Target, a monooxygenase from Alcaligenaceae (possibly a single domain): MHLTITKFQVSPHLTEADVVSMFEQSTERYAQIPGLLAKHYFVGPGRQAGGVYLWENEAQAKAVLGAEFAEAIRQRFGSAPTVESMYCPLSLDNARRSVRIA

Starting antibody Fv, numbered sequentially along each chain: VH: QVQLVESGGGLVKPGGSLRLSCAASGFTFSNSSMNWVRQAPGKGLEWVGRIKTEVLRYTTDHAAPVKGRFAISRDDSENTLYLQMNSLKTEDTAVYYCTTQGEDKTGGFSIYLDVWGQGTMVTVSS VL: DIQMTQSPSSLSASVGDRVTITCRAGQSKFIDVNWYQQKPGKAPKLLIYAADKLQSGVPSRFSGSGSGTDFTLTISSLQREDFATYYCQQDIFGTSFGGGTKVEIK

Folding the sequences together gives this model.
Amino acid sequence: MHLTITKFQVSPHLTEADVVSMFEQSTERYAQIPGLLAKHYFVGPGRQAGGVYLWENEAQAKAVLGAEFAEAIRQRFGSAPTVESMYCPLSLDNARRSVRIA
Amino acid sequence: QVQLVESGGGLVKPGGSLRLSCAASGFTFSNSSMNWVRQAPGKGLEWVGRIKTEVLRYTTDHAAPVKGRFAISRDDSENTLYLQMNSLKTEDTAVYYCTTQGEDKTGGFSIYLDVWGQGTMVTVSS
Amino acid sequence: DIQMTQSPSSLSASVGDRVTITCRAGQSKFIDVNWYQQKPGKAPKLLIYAADKLQSGVPSRFSGSGSGTDFTLTISSLQREDFATYYCQQDIFGTSFGGGTKVEIK
């Protein structure tokens, strides 16, 4: 499995409610992406926002989180995202009583 | 090919109810969020509401003028979208279109209405 | 929900003319617009999405541009089949449409 974290700064023209609404609308696309196992959207201090993605493999993450993705985030939120990539050997989900092992 | 056919339109008195259907074929209906759009005679387009897929728990959204009076539902086993219209008003008189929803590949922030049916006419008159 | 103001409400043009239609959003919320064509007695047809992306099968004489609050649809050389009403729509927050622009033969 592969884990990615995206982070970007939200333009002062957008409220937190605007950002949450845009995140909700994007769920329809991400729900259909092959190999995306889970995504958590976040809003943080200092106008930071982003997502945590769990993937089946790194290749699927790279296919989605490339230059087109970065440009879409810049256009919609006002800044280009950073993307951090990590090997994910293990995932525990207590709410669903599941463990995923790479 | 992809096809949408609306039905159930007609004449109804103010305060009445009507149920519209939209029969879908030629694509995987259960994978598409669906929308209703209306157009009063000689007027512009007005978005009415949306229903999402099973993965997104069939959540619905409605335009302010119809919220609480209209309800959107779907039956994925019958490839059919519904619009239940209650407490109808003369200003609800319009052609009602069902549409599929398309998504932009650039992060999913652009949503557009891709395939349209031919519409069904609803007339609310005393 | 974001109000979309479309102008002009109508225009007359000749075949071969360059036609420009504008759409203004009431707020700058980093939206784009979609553009639709509707011929009399027919359902609308998608032309352009995400401000400037041409839908498959749409002739290259159609183009879109703009950002922030101001968006345009341009027809570089008007054809007989282009006489129709054109609608803009905001693509994110609620699906508000502009009031429409009727393009008529001069």

The site was largely helical. Target Glu28 faced heavy CDR-H1, CDR-H2 and CDR-H3, making hydrogen bonds with heavy Ser33 and Gln101. Heavy Phe109 lay against target Met22, Ser26, Ile73, Arg76 and Phe77. Light Asp32 and Asp91 formed salt bridges with target Arg76, while light Lys29 paired with target Asp18. All structures and binding effects here were computed, and only experiments could confirm them. Each trial was compared with the parent, the best design up to that point.

In the first trial, heavy Thr106Val left predicted binding about the same. The CDR-H3 threonine had only grazed target Glu68 and Ala72. Valine rested against target Glu68 and Phe69 and made a backbone hydrogen bond to target Arg29, but light Phe30 lost contact with target His13. The starting design remained the parent.

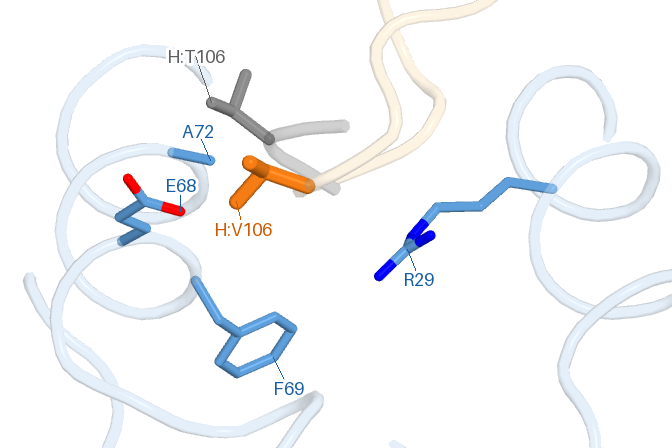
Heavy Thr106Val near target Arg29, Glu68, Phe69 and Ala72, with the old side chain gray, the new one orange and the target's residues blue. The close-ups each come from a single predicted structure, whose polar contacts are dashed; the text counts only contacts that most of the models share.

Light Ile31Asn, in CDR-L1, was level with the parent by the score and was not kept. Isoleucine had brushed target Arg76, whereas asparagine hydrogen-bonded to the backbone of target Gln75. Light Phe30 and Ile92 lost some packing, which may have offset the new bond.

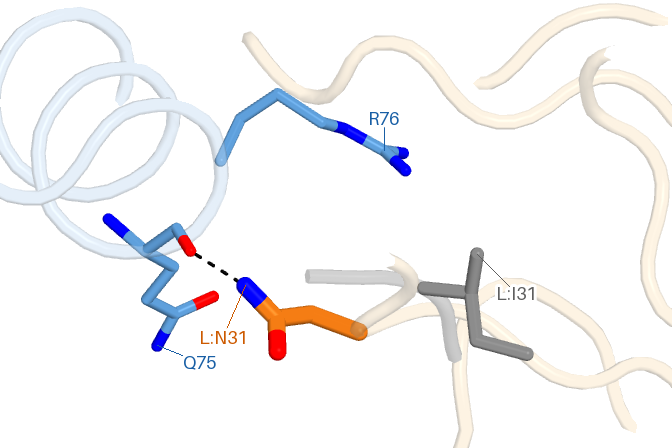
Light Ile31Asn beside target Gln75 and Arg76.

Light Asp91Glu was predicted to weaken binding greatly and was discarded. The CDR-L3 aspartate had combined a salt bridge to target Arg76 with a backbone hydrogen bond to target Gln25. The variant could not be placed reliably, but since the charge was preserved, the extra methylene probably disturbed a closely fitted arrangement.

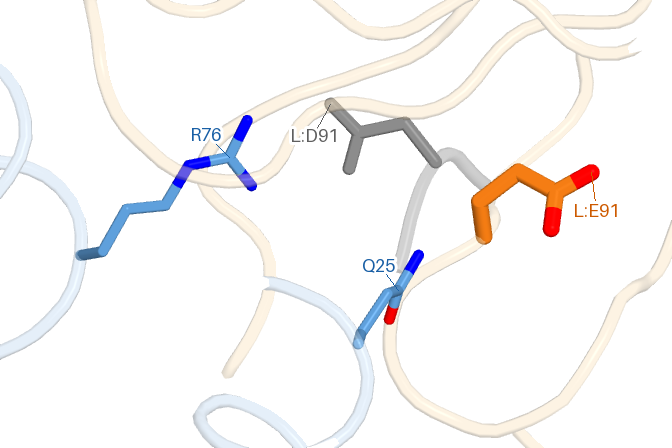
Light Asp91Glu laid onto the parent's pose, with target Gln25 and Arg76.

With heavy Lys52Tyr/Ser110Glu, predicted binding was far weaker, and the parent stood. Lys52 of CDR-H2 had lain against target Glu28, and Ser110 of CDR-H3 had hydrogen-bonded to target Arg76. No dependable binding geometry emerged. Losing a positive charge near the target's glutamate or crowding its arginine could have been responsible.

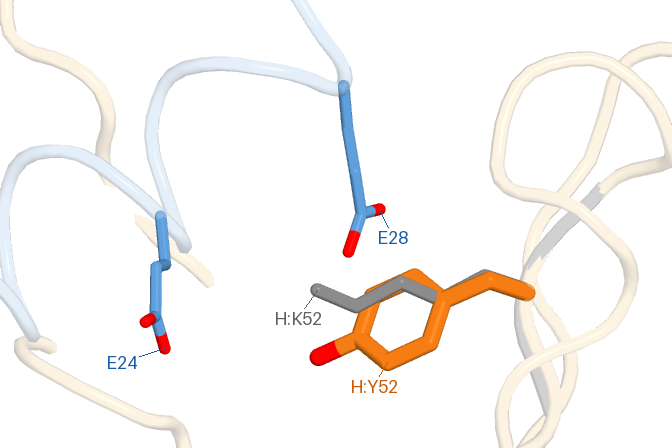
Heavy Lys52Tyr laid onto the parent's pose, with target Glu24 and Glu28.

Light Phe93Glu was inferior by the score and was dropped. The CDR-L3 ring had covered target Asp18 and Met22. The variant's placement was uncertain, but a carboxylate would plausibly suit neither the like-charged aspartate nor the nonpolar methionine.

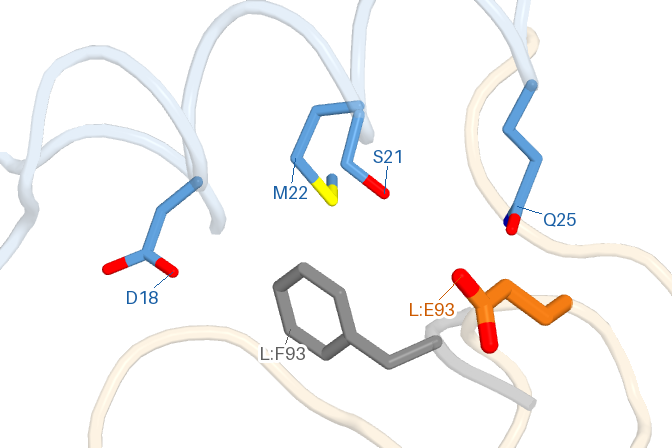
Light Phe93Glu with target Asp18, Ser21, Met22 and Gln25.

Light Ser28Asp was predicted to strengthen binding. The CDR-L1 serine had scarcely reached target His13, whereas aspartate hydrogen-bonded to it, and light Lys29 gained a bond to the same histidine's backbone. Although heavy Glu103 lost its packing against target Arg29, the longer acceptor apparently secured this edge of the site. The variant became the parent.

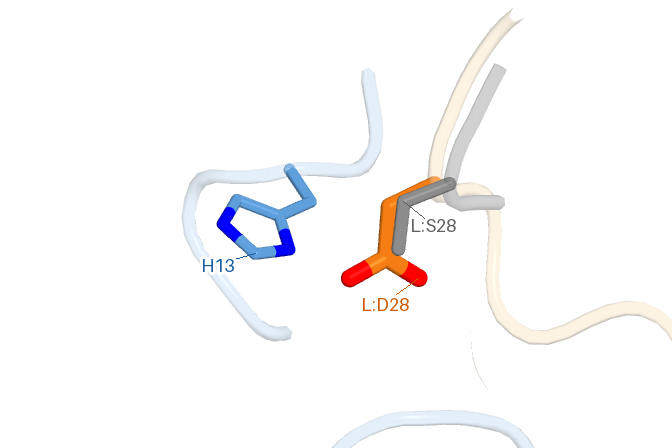
Light Ser28Asp beside target His13.

Heavy Thr106His/light Lys29Val made little difference to predicted binding and was not retained. Histidine, like threonine, only skimmed the target. Valine gave up the lysine's contacts with target His13, Leu14 and Asp18, including the salt bridge. New contacts from light Phe30 to target Met22 and light Ile31 to target Gln75 may have compensated.

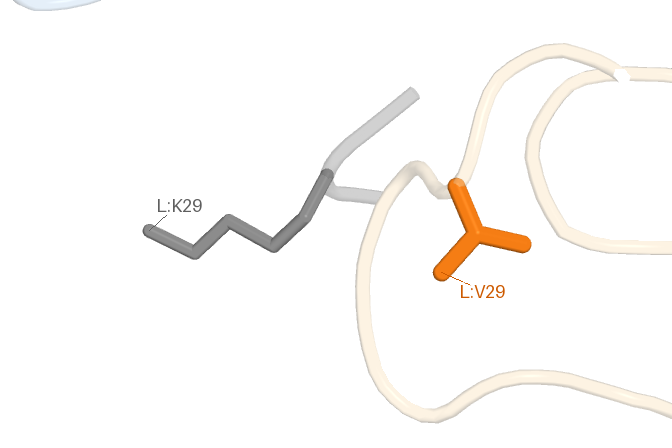
Light Lys29Val, with the old binder laid onto the new pose and no target residue close enough to draw.

Heavy Glu103Pro/Phe109Ala, both in CDR-H3, also scored about even, leaving the parent in place. Proline lost the glutamate's faint contacts with target Arg29 and Gln32. Alanine touched target Met22 and Ser26 but fell short of target Ile73, Arg76 and Phe77. New backbone hydrogen bonds, from heavy Asp104 to target Arg29 and heavy Gly108 to target Arg76, perhaps made up for the missing ring.

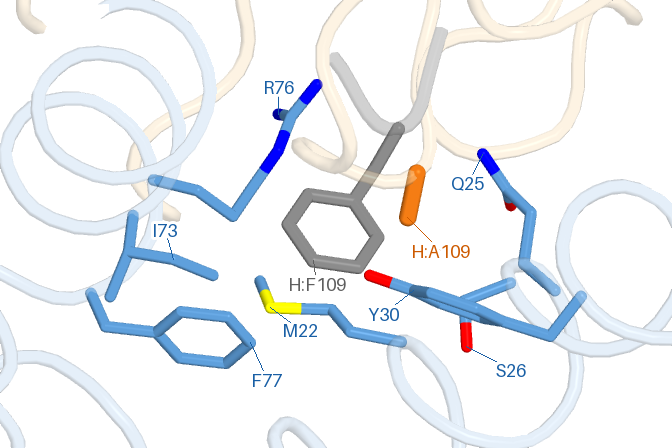
Heavy Phe109Ala with target Met22, Gln25, Ser26, Tyr30, Ile73, Arg76 and Phe77.

For heavy Glu103His/Thr106Val, predicted binding was stronger, and both mutations were carried forward. Histidine settled against target Glu28 and Arg29, removing a negative charge that had sat close to that glutamate in the starting design. Valine met target Glu68 and made a backbone hydrogen bond to target Arg29, while heavy Ser33 and Gly107 gained backbone bonds to target Glu28 and Tyr30, respectively. Valine alone had been neutral in an earlier parent, suggesting a role for histidine or the combination, although histidine was never tested alone.

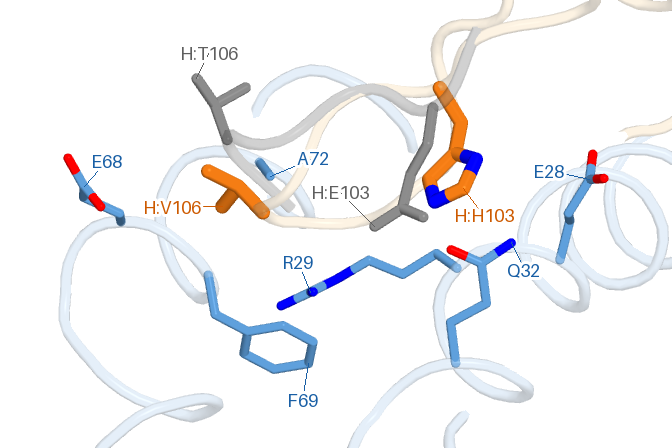
Heavy Glu103His/Thr106Val, with the old binder laid onto the new pose, near target Glu28, Arg29, Gln32, Glu68, Phe69 and Ala72.

Heavy Ser32Ala had no clear effect on predicted binding and was set aside. Both residues made only glancing contact with target Glu28, so this CDR-H1 hydroxyl seemed to contribute little.

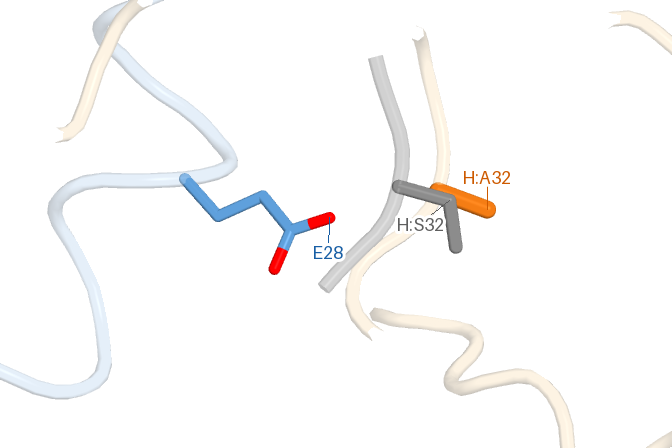
Heavy Ser32Ala near target Glu28.

Heavy Ser33Asp was predicted to weaken binding and was rejected. Serine had hydrogen-bonded to target Glu28 through both backbone and side chain. Aspartate kept the backbone bond but brought two carboxylates together, making repulsion a likely cause. The bonds from heavy Gly107 to target Tyr30 and light Lys29 to target His13 also disappeared.

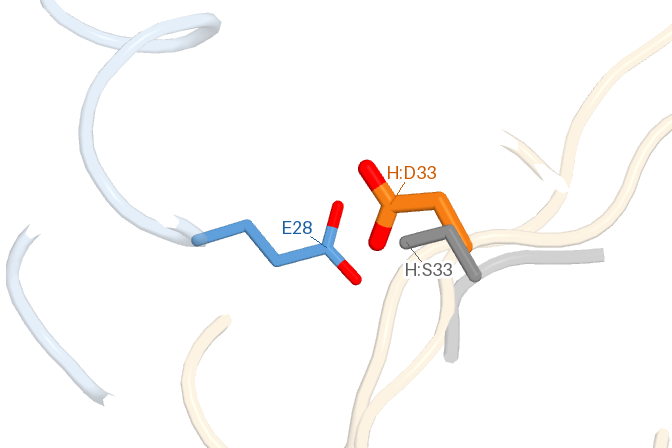
Heavy Ser33Asp beside target Glu28.

Heavy His103Tyr/light Phe30Arg was comparable to the parent by the score and did not replace it. Tyrosine preserved the packing against target Glu28 and Arg29. Arginine still touched target Leu14 and Arg76 but exchanged the ring's contacts with target Ser11, His13 and Gly78 for hydrogen bonds to the backbone of target Gln75 and Arg76, apparently a fair trade.

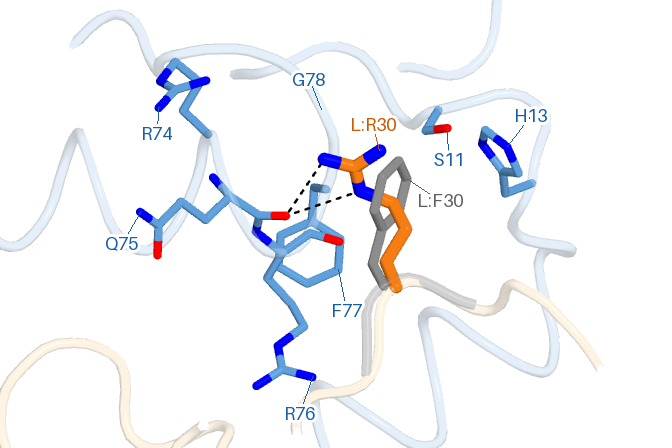
Light Phe30Arg with target Ser11, His13 and the stretch from Arg74 to Gly78.

Predicted binding was weaker with heavy Asp104Ala/Lys105His, and this CDR-H3 pair was discarded. Alanine lost the aspartate's marginal contact with target Arg29. Histidine kept the lysine's backbone bond to that arginine and added contact with target Ala72. Despite gains elsewhere, heavy Phe109 and light Asp91 both lost their backbone bonds to target Gln25, suggesting an unfavorable shift of the loops.

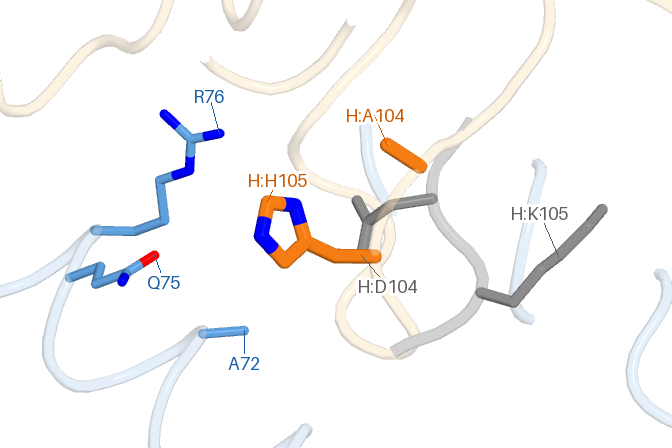
Heavy Asp104Ala/Lys105His, with the old binder laid onto the new pose, near target Ala72, Gln75 and Arg76.

Heavy Lys105Tyr/Phe109Leu was inferior by the score, so the parent was retained. Tyrosine lost the backbone bond to target Arg29. Leucine held on to target Met22, Gln25, Arg76 and Phe77 but not Ser26 or Ile73. Because alanine at heavy 109 had been tolerated in another pair, the missing ring was not a sufficient explanation. Both variants that replaced heavy Lys105 had fared worse, although neither isolated it.

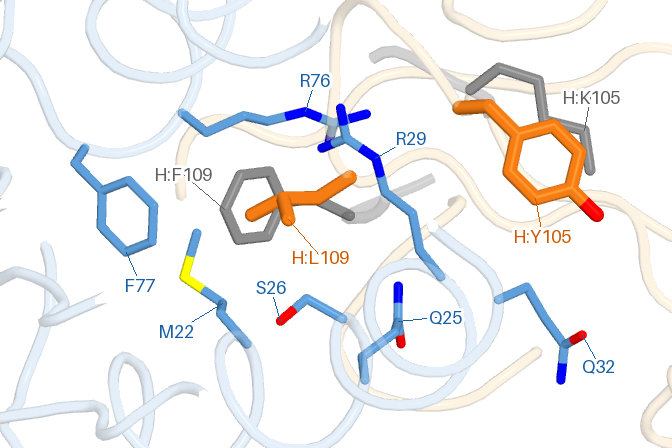
Heavy Lys105Tyr/Phe109Leu with target Met22, Gln25, Ser26, Arg29, Gln32, Arg76 and Phe77.

Heavy Ser32Thr left predicted binding essentially unchanged and was not adopted. Threonine, like serine and alanine, stayed at the fringe of target Glu28, and added packing between light Asp32 and target Arg76 brought no evident benefit.

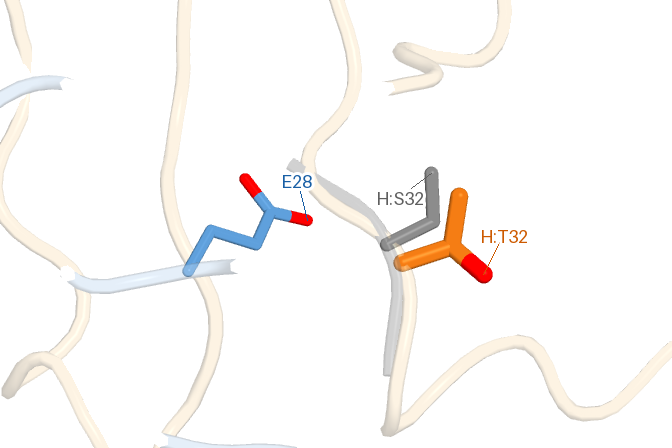
Heavy Ser32Thr near target Glu28.

Heavy Ser33Val/Tyr112Trp was superior by the score and became the parent. Valine replaced the serine's hydrogen bonds to target Glu28 with nonpolar contact, while heavy His103 gained a hydrogen bond to that glutamate and light Asp32 settled against target Arg76. Neither tyrosine nor tryptophan at heavy 112 touched the target consistently. Tryptophan might have supported CDR-H3 indirectly, but the two contributions could not be separated.

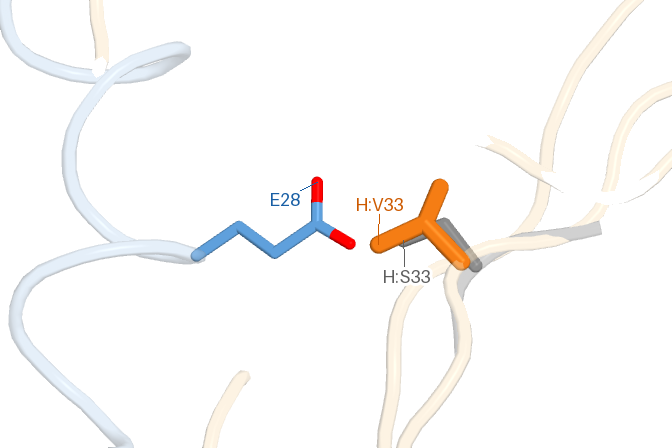
Heavy Ser33Val beside target Glu28.

This variant was the best overall, combining light Ser28Asp with heavy Ser33Val/Glu103His/Thr106Val/Tyr112Trp. Its predicted binding was far stronger than that of the starting design, and its modelled interface was moderately confident.

Final design: VH: QVQLVESGGGLVKPGGSLRLSCAASGFTFSNSVMNWVRQAPGKGLEWVGRIKTEVLRYTTDHAAPVKGRFAISRDDSENTLYLQMNSLKTEDTAVYYCTTQGHDKVGGFSIWLDVWGQGTMVTVSS VL: DIQMTQSPSSLSASVGDRVTITCRAGQDKFIDVNWYQQKPGKAPKLLIYAADKLQSGVPSRFSGSGSGTDFTLTISSLQREDFATYYCQQDIFGTSFGGGTKVEIK

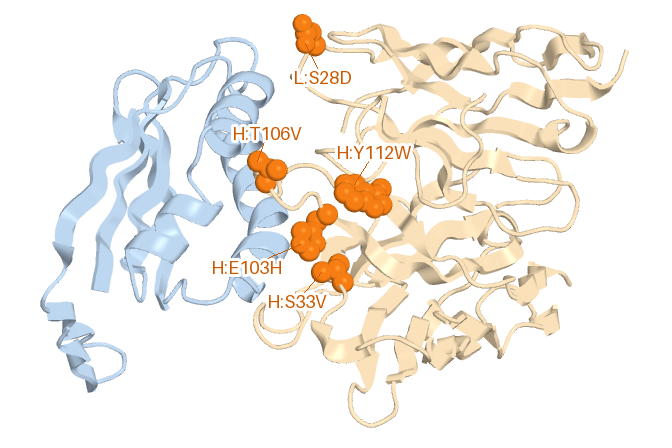
The final complex, with the target pale blue, the binder pale orange and the side chains that differ from the start as orange spheres.

The predictions favored a binder organized around target Glu28 and Arg76. Around the glutamate, they favored hydrogen-bonding partners at heavy Gln101 and His103 and a small uncharged residue at heavy 33. For the arginine, they favored the salt bridges of light Asp32 and Asp91, with the short side chain preferred at light 91. Nonpolar contact came from heavy Phe109 over target Met22, Ile73 and Phe77, heavy Val106 against target Glu68 and Phe69, and light Phe93 near target Ser21. Backbone bonds to target Gln25 and Arg29 appeared worth preserving, as did heavy Lys105. An acceptor at light 28 helped near target His13, although that bond was not evident in the final model.

Heavy 32 accepted each small residue tried, and light Lys29, light Phe30 and heavy Phe109 could each be replaced within a paired mutation at no clear cost. The predictions argued against a carboxylate at heavy 33 or light 93, where the target was itself acidic, against lengthening light Asp91, and against the combination heavy Lys52Tyr/Ser110Glu.